Engineer: An arginine on a helix of the target, a DUF448 domain-containing protein, both packs against and hydrogen-bonds to a tyrosine of this minibinder.

Target: MSLDFGGQPTGSPKWRLVHPLRQRTTMALLRCQVCTVQLKRSDGILFVETADDRDDYTGPVKTAQPPVCLEHARMAARRCPRLRAKGHVALLATRFPLYGVIGTPYQYTADGIQPLSSTDVPLPYSHPQIGWFLASQLVRELREYTVVNLDDLVPAA

Starting binder: QKYKMKIKEYKFSDKVSVRVFKINEKSNIWLGILRVKLDDDEGGDVIINSYLIEGKSKEEVKKKAEKYKKLY

Computed backbone of the complex, before any changes:
């Protein structure tokens, strides 16, 4: 639990263990999680998720997986063991506000500032303690998107 | 009156600043929390706190924190 989504370095690679610094910057700036290329909002932003049979993709989707460019989305679908085993879903999003953070809360005591146990559950930005939460991962909520077939998309120029 | 901590904020850009304070009142150790302002079209600006930076003075923490400005 202490090395949740945000605590894992990239030294033992599974396709989608993203180093916290890269996760935060790519999620914040909308860059590809693999190659860091800047993605263009006017084209929609591509997010790739592991398939989940219980989701019909008609409502909002919360994700800590940063976006991907088309090239690396296709590579992930073909080569990522987890996506191959469980399937993938590609979401081309047009509304995707920041929802909150996964990270470590800090407590302010008479003995100073103390870290508390981190959690896997995102803390929304509306939470009154958000200012004392040290983010490891940023979470976006995909509010408008289409489920797409990656083979149908046109490669970026 | 509740406990109030003296916090100094140094701005590096429109997006990036650091909040600097002592770890506790008795200590010579200073801490910095990097603050990043992100423009969220629907929710307005949001502030992300990340990186815990340590130094022997406010100035040392400020200098260490400034290096992270270029990431954003």
């Amino acid at each position: 639990m202490s090395l949740d989504f945000g605590g894992q370095p990239t030294g033992s690679p599974k396709w989608r263990l993203v180093h916290p610094l890269r996760q935060r910057t790519t999620m914040a700036l909308l860059r590809c999680q693999v190659c860091t290329v800047q993605l263009k909002r006017s084209d929609g932003i591509l997010f790739v998720e592991t398939a989940d049979d219980r989701d019909d993709y008609t409502g909002p989707v919360k994700t800590a997986q940063p976006p991907v460019c088309l090239e690396h989305a296709r590579m992930a679908a073909r080569r990522c063991p987890r996506l191959r085993a469980k399937g993938h879903v590609a979401l081309l999003a047009t509304r995707f506000p920041l929802y909150g953070v996964i990270g470590t809360p800090y407590q302010y005591t008479a003995d100073g500032i103390q870290p508390l146990s981190s959690t896997d559950v995102p803390l929304p930005y509306s939470h009154p303690q958000i200012g004392w939460f040290l983010a490891s991962q940023l979470v976006r909520e995909l509010r408008e998107y289409t489920v797409v077939n990656l083979d149908d998309l046109v490669p970026a120029a | 009156q509740k406990y109030k901590m003296k916090i100094k904020e140094y701005k590096f850009s429109d997006k990036v600043s650091v909040r600097v304070f002592k770890i506790n009142e008795k200590s010579n150790i200073w801490l910095g929390i990097l603050r990043v302002k992100l423009d969220d079209d629907e929710g307005g600006d949001v502030i992300i706190n990340s990186y815990l930076i340590e130094g022997k003075s406010k100035e040392e923490v400020k200098k260490k924190a400034e290096k992270y400005k270029k990431l954003y």

Analyst: That is target R24, meeting binder Y51. Every structure and binding effect here is computed, not measured. Each candidate modifies the parent, the best design so far.

Engineer: Binder L38, on strand 3, contacts target A28 and L98; I47, on strand 4, grazes target Y125. How would you categorise L38M with I47W?

Analyst: Affinity-reducing, by prediction. M38 trades target L98 for L138, and W47 finds no lasting partner. Branched leucine may fit better, but neither substitution is isolated.

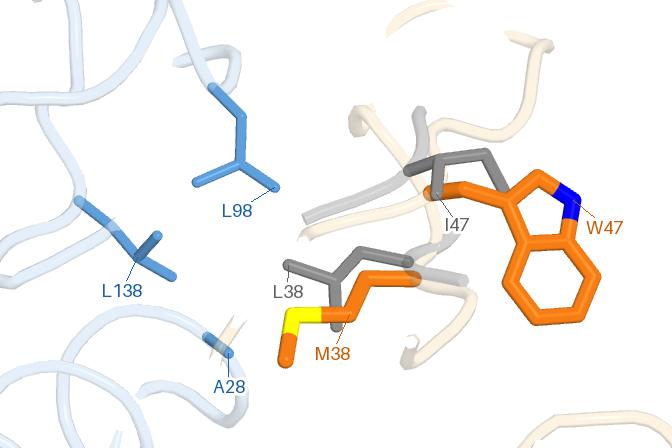
L38M and I47W by target A28, L98 and L138, with old side chains gray, new ones orange and target residues blue. Here and below, any dashes link polar atoms that lie close in one sampled model; the text counts only contacts that most of the models share.

Engineer: Binder loop residue E25 has no stable contact; N49, on strand 4, hydrogen-bonds to the target backbone at G131 and A135. E25D with N49F: gain, loss or wash?

Analyst: A predicted loss. The binder cannot be placed reliably, perhaps because phenylalanine lacks asparagine's hydrogen-bonding amide.

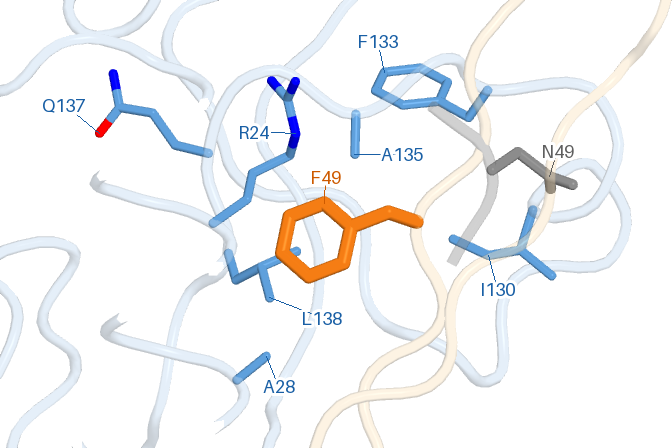
N49F overlaid on the parent's pose, near target F133, A135 and L138.

Engineer: N49L removes that amide too, while Y72T replaces a loop tyrosine touching target T25. Does this candidate at least match the parent?

Analyst: No, it is predicted to fall short. The binder shifts, L49 meets target L138, and T72 disengages. Hydrophobic contact seems a poor replacement for the hydrogen bonds.

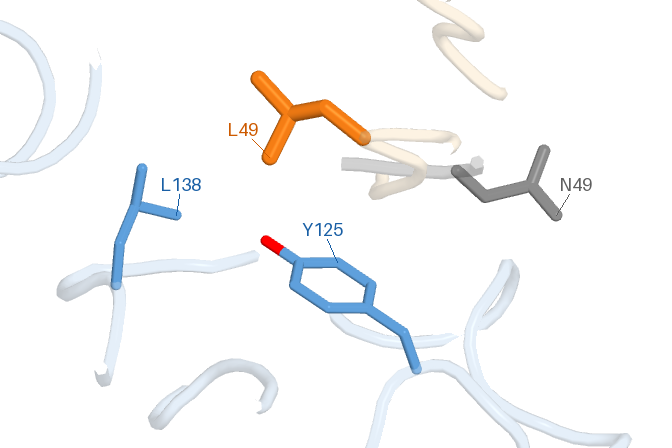
N49L near target Y125 and L138, with the parent overlaid on the new pose.

Engineer: Categorise K4V, at a loop position without lasting contacts, plus L71I, where helix 1 meets target L21 and T25.

Analyst: Affinity-neutral, as modelled, so the parent stays. V4 remains unengaged and I71 keeps both partners, plausibly because size and hydrophobicity are conserved.

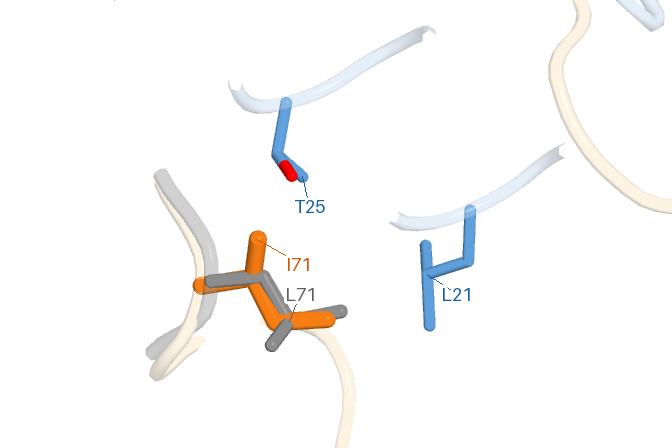
L71I beside target L21 and T25.

Engineer: Binder loop residue D40 rests on target P97, and strand 4's V46 on target Y125. Quick check on D40F with V46G?

Analyst: A computed loss, with no dependable placement. Glycine may both remove packing and loosen the strand.

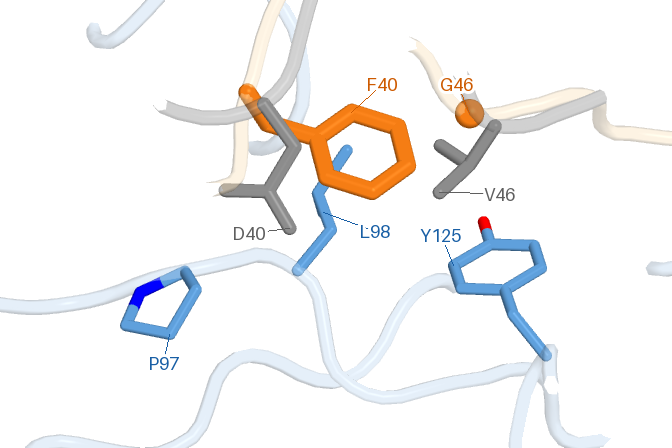
D40F and V46G with target P97, L98 and Y125.

Engineer: L38M with V46Y alters the side chains facing target A28, L98 and Y125. Does that meet the parent's standard?

Analyst: No, predicted binding is weaker and the arrangement uncertain. Tyrosine might crowd valine's space, though L38M could also contribute.

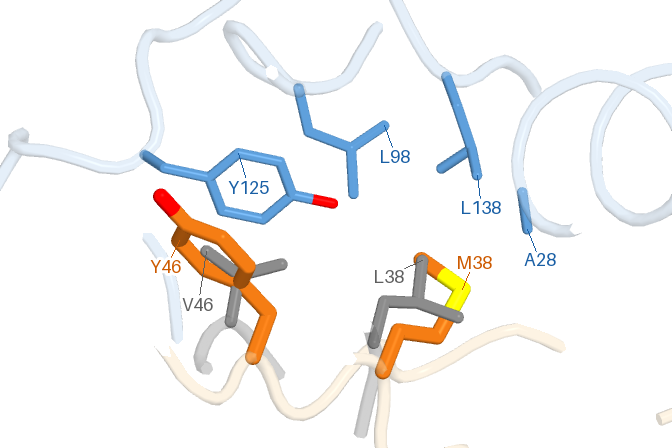
V46Y and L38M among target A28, L98, Y125 and L138.

Engineer: Which category fits V46Q with L52E, replacing strand 4 residues against target Y125 and Y106, respectively?

Analyst: Affinity-reducing, in the prediction. No trustworthy complex emerges; polar replacements probably cover those aromatic rings poorly.

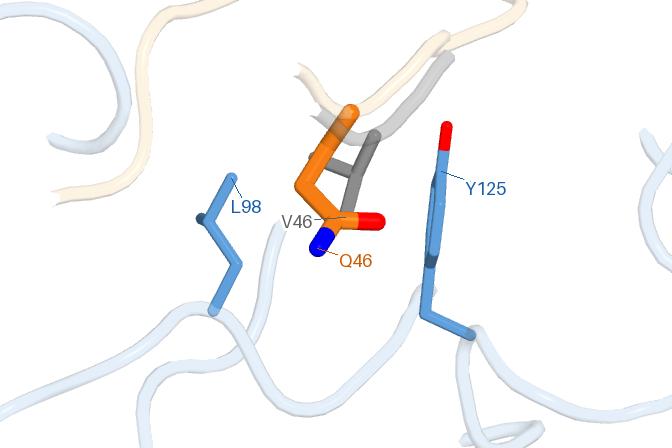
V46Q near target L98 and Y125.

Engineer: Binder Y3, in a loop, brushes target Y108 and A110. Y3L with N49F, again replacing the backbone-bonding asparagine: gain, loss or wash?

Analyst: A modelled loss, with placement unresolved. N49F has now fared poorly with different companions, which casts suspicion on it.

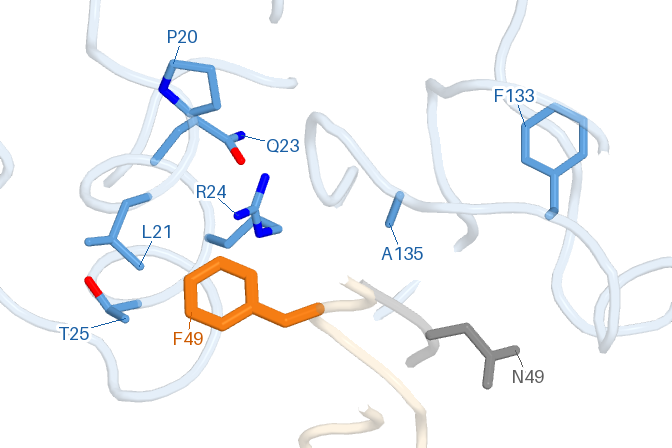
N49F superposed on the parent's pose, near target R24, F133 and A135.

Engineer: Binder loop residue M5 touches target Y108 and I113, while I47 skims target Y125. Is M5P with I47M at least as good as the parent?

Analyst: Yes, it is predicted to surpass it, and becomes the parent. P5 keeps target Y108, M47 has no stable partner, and binder N49 adds contacts with target F133 and L134. Proline may stiffen the loop, but its share is unknown.

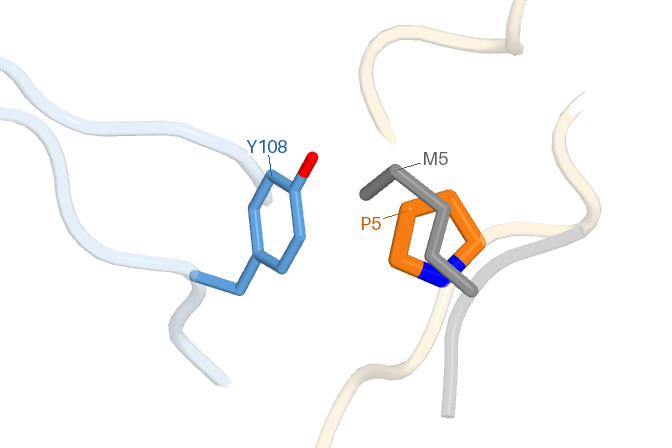
M5P beside target Y108, with the previous binder overlaid on the new pose.

Engineer: Categorise D39F, on strand 3 at the fringe of target L98, with N49W, whose asparagine now engages target G131, F133, L134 and A135.

Analyst: Computed as affinity-reducing. The binder moves, and W49 lies against target R24, T25 and A28; F39 makes no lasting contact. Tryptophan's bulk probably disrupts the backbone pairing.

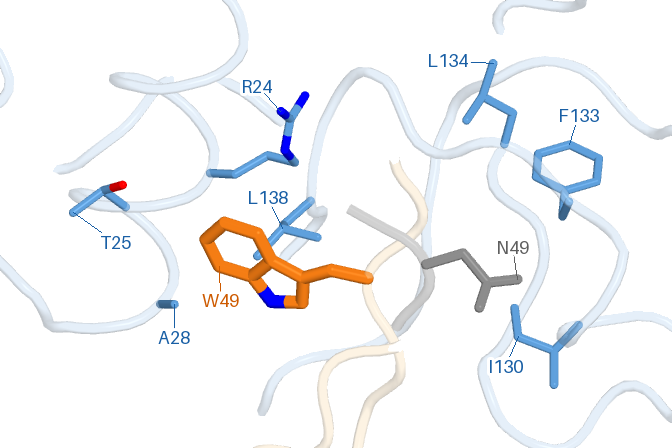
N49W with target R24, T25, A28 and F133.

Engineer: Binder F21, on strand 2, contacts target I113, and binder L71 contacts target L21. Quick check on F21D with L71R?

Analyst: A predicted loss. D21 hydrogen-bonds to target Y108 and R71 retains target L21, but binder D40 loses a backbone bond to target L98. Charges may suit these hydrophobic patches poorly.

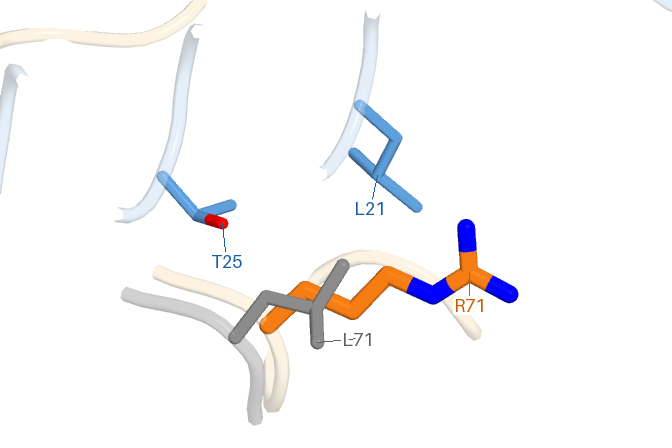
L71R beside target L21 and T25.

Engineer: In the binder's loops, I23 pairs backbones with target I113, and D41 forms salt bridges with target R41 and R140. Does I23N with D41G clear the parent's bar?

Analyst: Yes, it exceeds it in the prediction, and both carry forward. N23 bonds to target I113's backbone, G41 gives up the bridges, and binder Q1 reaches target Q107, Y108 and W132. Glycine might relieve loop strain, though the contacts leave the cause unclear.

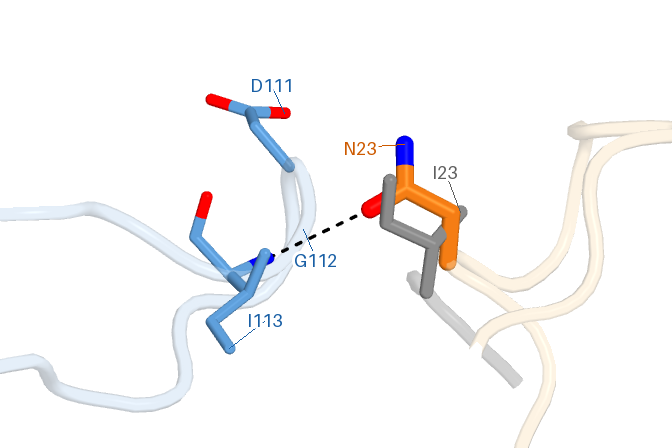
I23N near target D111, G112 and I113.

Engineer: Binder D40 now pairs backbones with target L98, and binder Y72 still touches target T25. Which category for D40F with Y72Q?

Analyst: Strongly affinity-reducing, by prediction. F40 contacts target L98, Y99 and Y125 without the backbone bond, Q72 disengages, and binder E42 loses its salt bridge to target R95. Accommodating the ring may distort the loop.

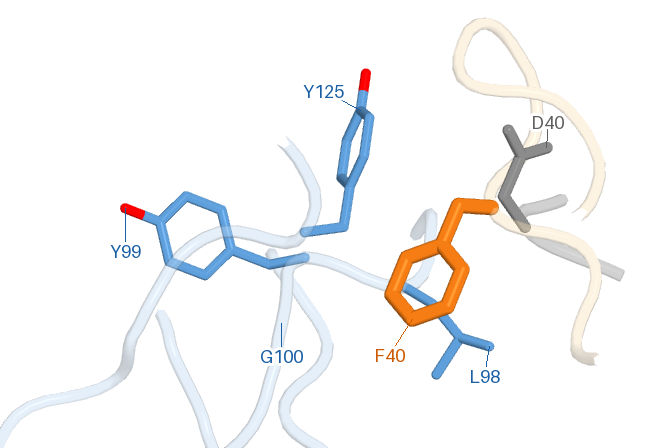
D40F among target L98, Y99 and Y125.

Engineer: Binder Y3 now lies along target Y108, T109 and A110; S50, on strand 4, touches and hydrogen-bonds to target R24. Y3T with S50L: gain, loss or wash?

Analyst: A large computed loss. T3 only grazes target A110, and binder Q1 loses its contacts. L50 keeps its backbone bond but packs against target L138. Losing the ring may release the binder's N-terminus, though leucine's bulk could matter too.

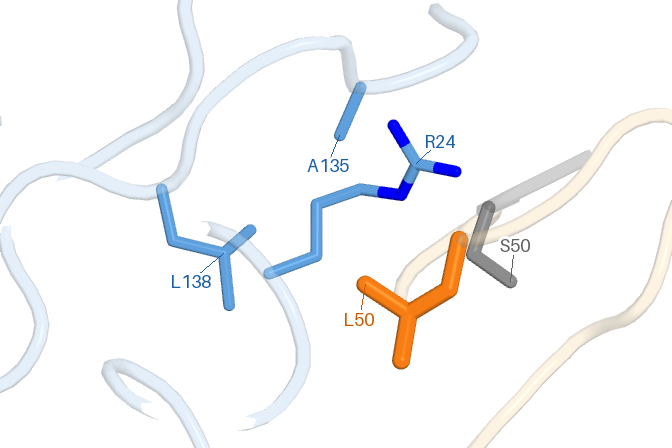
S50L near target R24, A135 and L138.

Engineer: L38K changes the leucine against target A28 and L98, and N49L the asparagine bonded to target G131, F133 and A135. Does this candidate hold level with the parent?

Analyst: No, it is predicted to fall far short. The binder shifts, K38 merely brushes target L29, and L49 has no steady partner. Hydrophobic packing and backbone recognition probably both suffer.

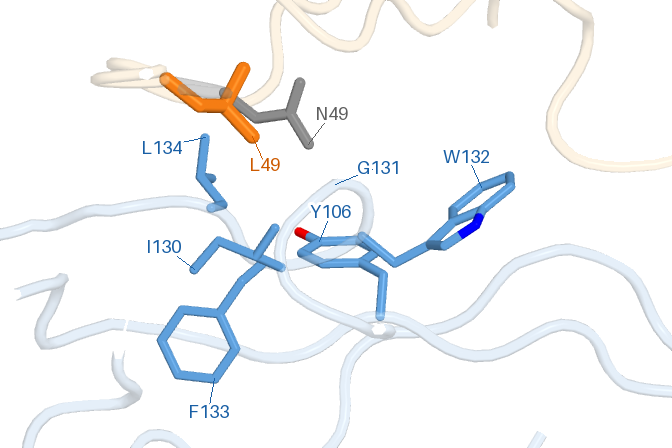
N49L with target G131, W132, F133 and L134.

Engineer: Categorise Y3F, at the ring along target Y108 through A110, with L71Y, at the leucine against target L21 and T25.

Analyst: Affinity-enhancing, as modelled, making this the parent. F3 keeps the same partners, suggesting the hydroxyl is dispensable. Y71 retains target L21, and binder Y51 regains packing against target R24. Either substitution could be responsible.

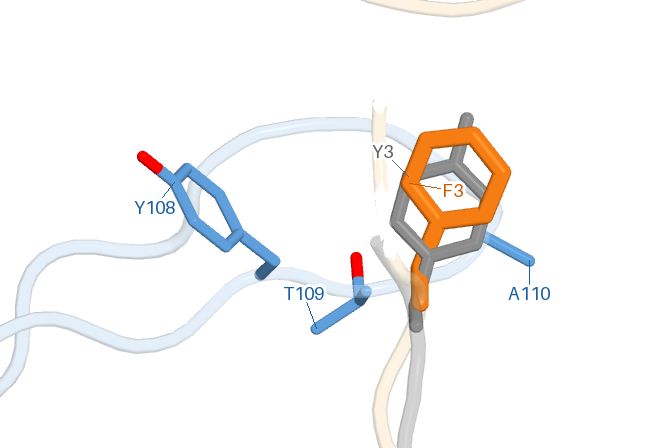
Y3F along target Y108, T109 and A110.

Engineer: Binder loop residue E42 bridges to target R95 and touches target P97; binder Y72 meets target T25. Quick check on E42Y with Y72L?

Analyst: A predicted wash, so neither is kept. Y42 packs against target R95 and P97 and bonds to the target backbone at T94 and F96. L72 keeps target T25 and adds target R24. The new contacts may offset the lost salt bridge.

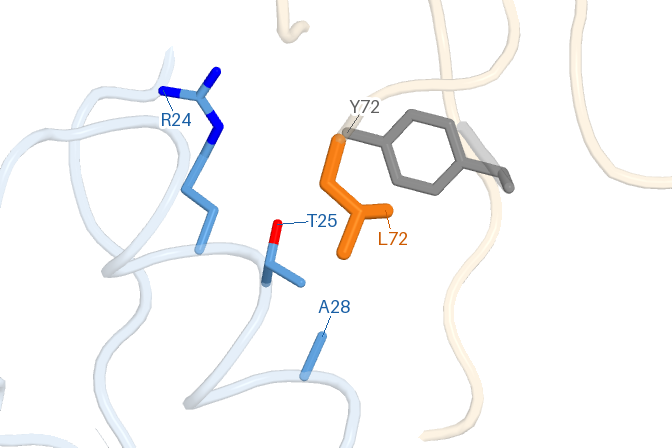
Y72L near target R24, T25 and A28, with the parent overlaid on the new pose.

Engineer: Which design comes out best overall?

Analyst: The one carrying Y3F, M5P, I23N, D41G, I47M and L71Y. It is predicted to bind far better than the start, with a confidently modelled interface.

Its sequence: QKFKPKIKEYKFSDKVSVRVFKNNEKSNIWLGILRVKLDDGEGGDVMINSYLIEGKSKEEVKKKAEKYKKYY

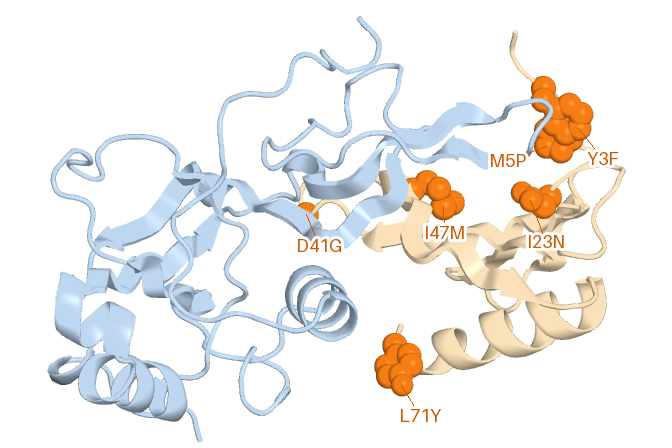
The whole complex, target pale blue and binder pale orange, with side chains differing from the start as orange spheres.

Engineer: What does this target want from a binder?

Analyst: The predictions favor an interface built on binder strand 4. N49 supplies a small amide and backbone pairing, hydrophobic V46 and I48 cover target Y125, and S50 and Y51 meet target R24. Nearby, they favor binder L38 against target A28 and L98, and a backbone bond from binder D40 to target L98.

At the edges, they favor an aromatic ring at binder position 3 along target Y108 through A110, and an uncharged, bulky side chain at 71 against target L21. Binder positions 42 and 72 tolerate tyrosine and leucine together.

They disfavor hydrophobic replacements for N49, giving up L38 or V46, phenylalanine at 40, leucine at 50, and charges facing hydrophobic patches. Because the substitutions come in pairs, each single-position preference remains an inference.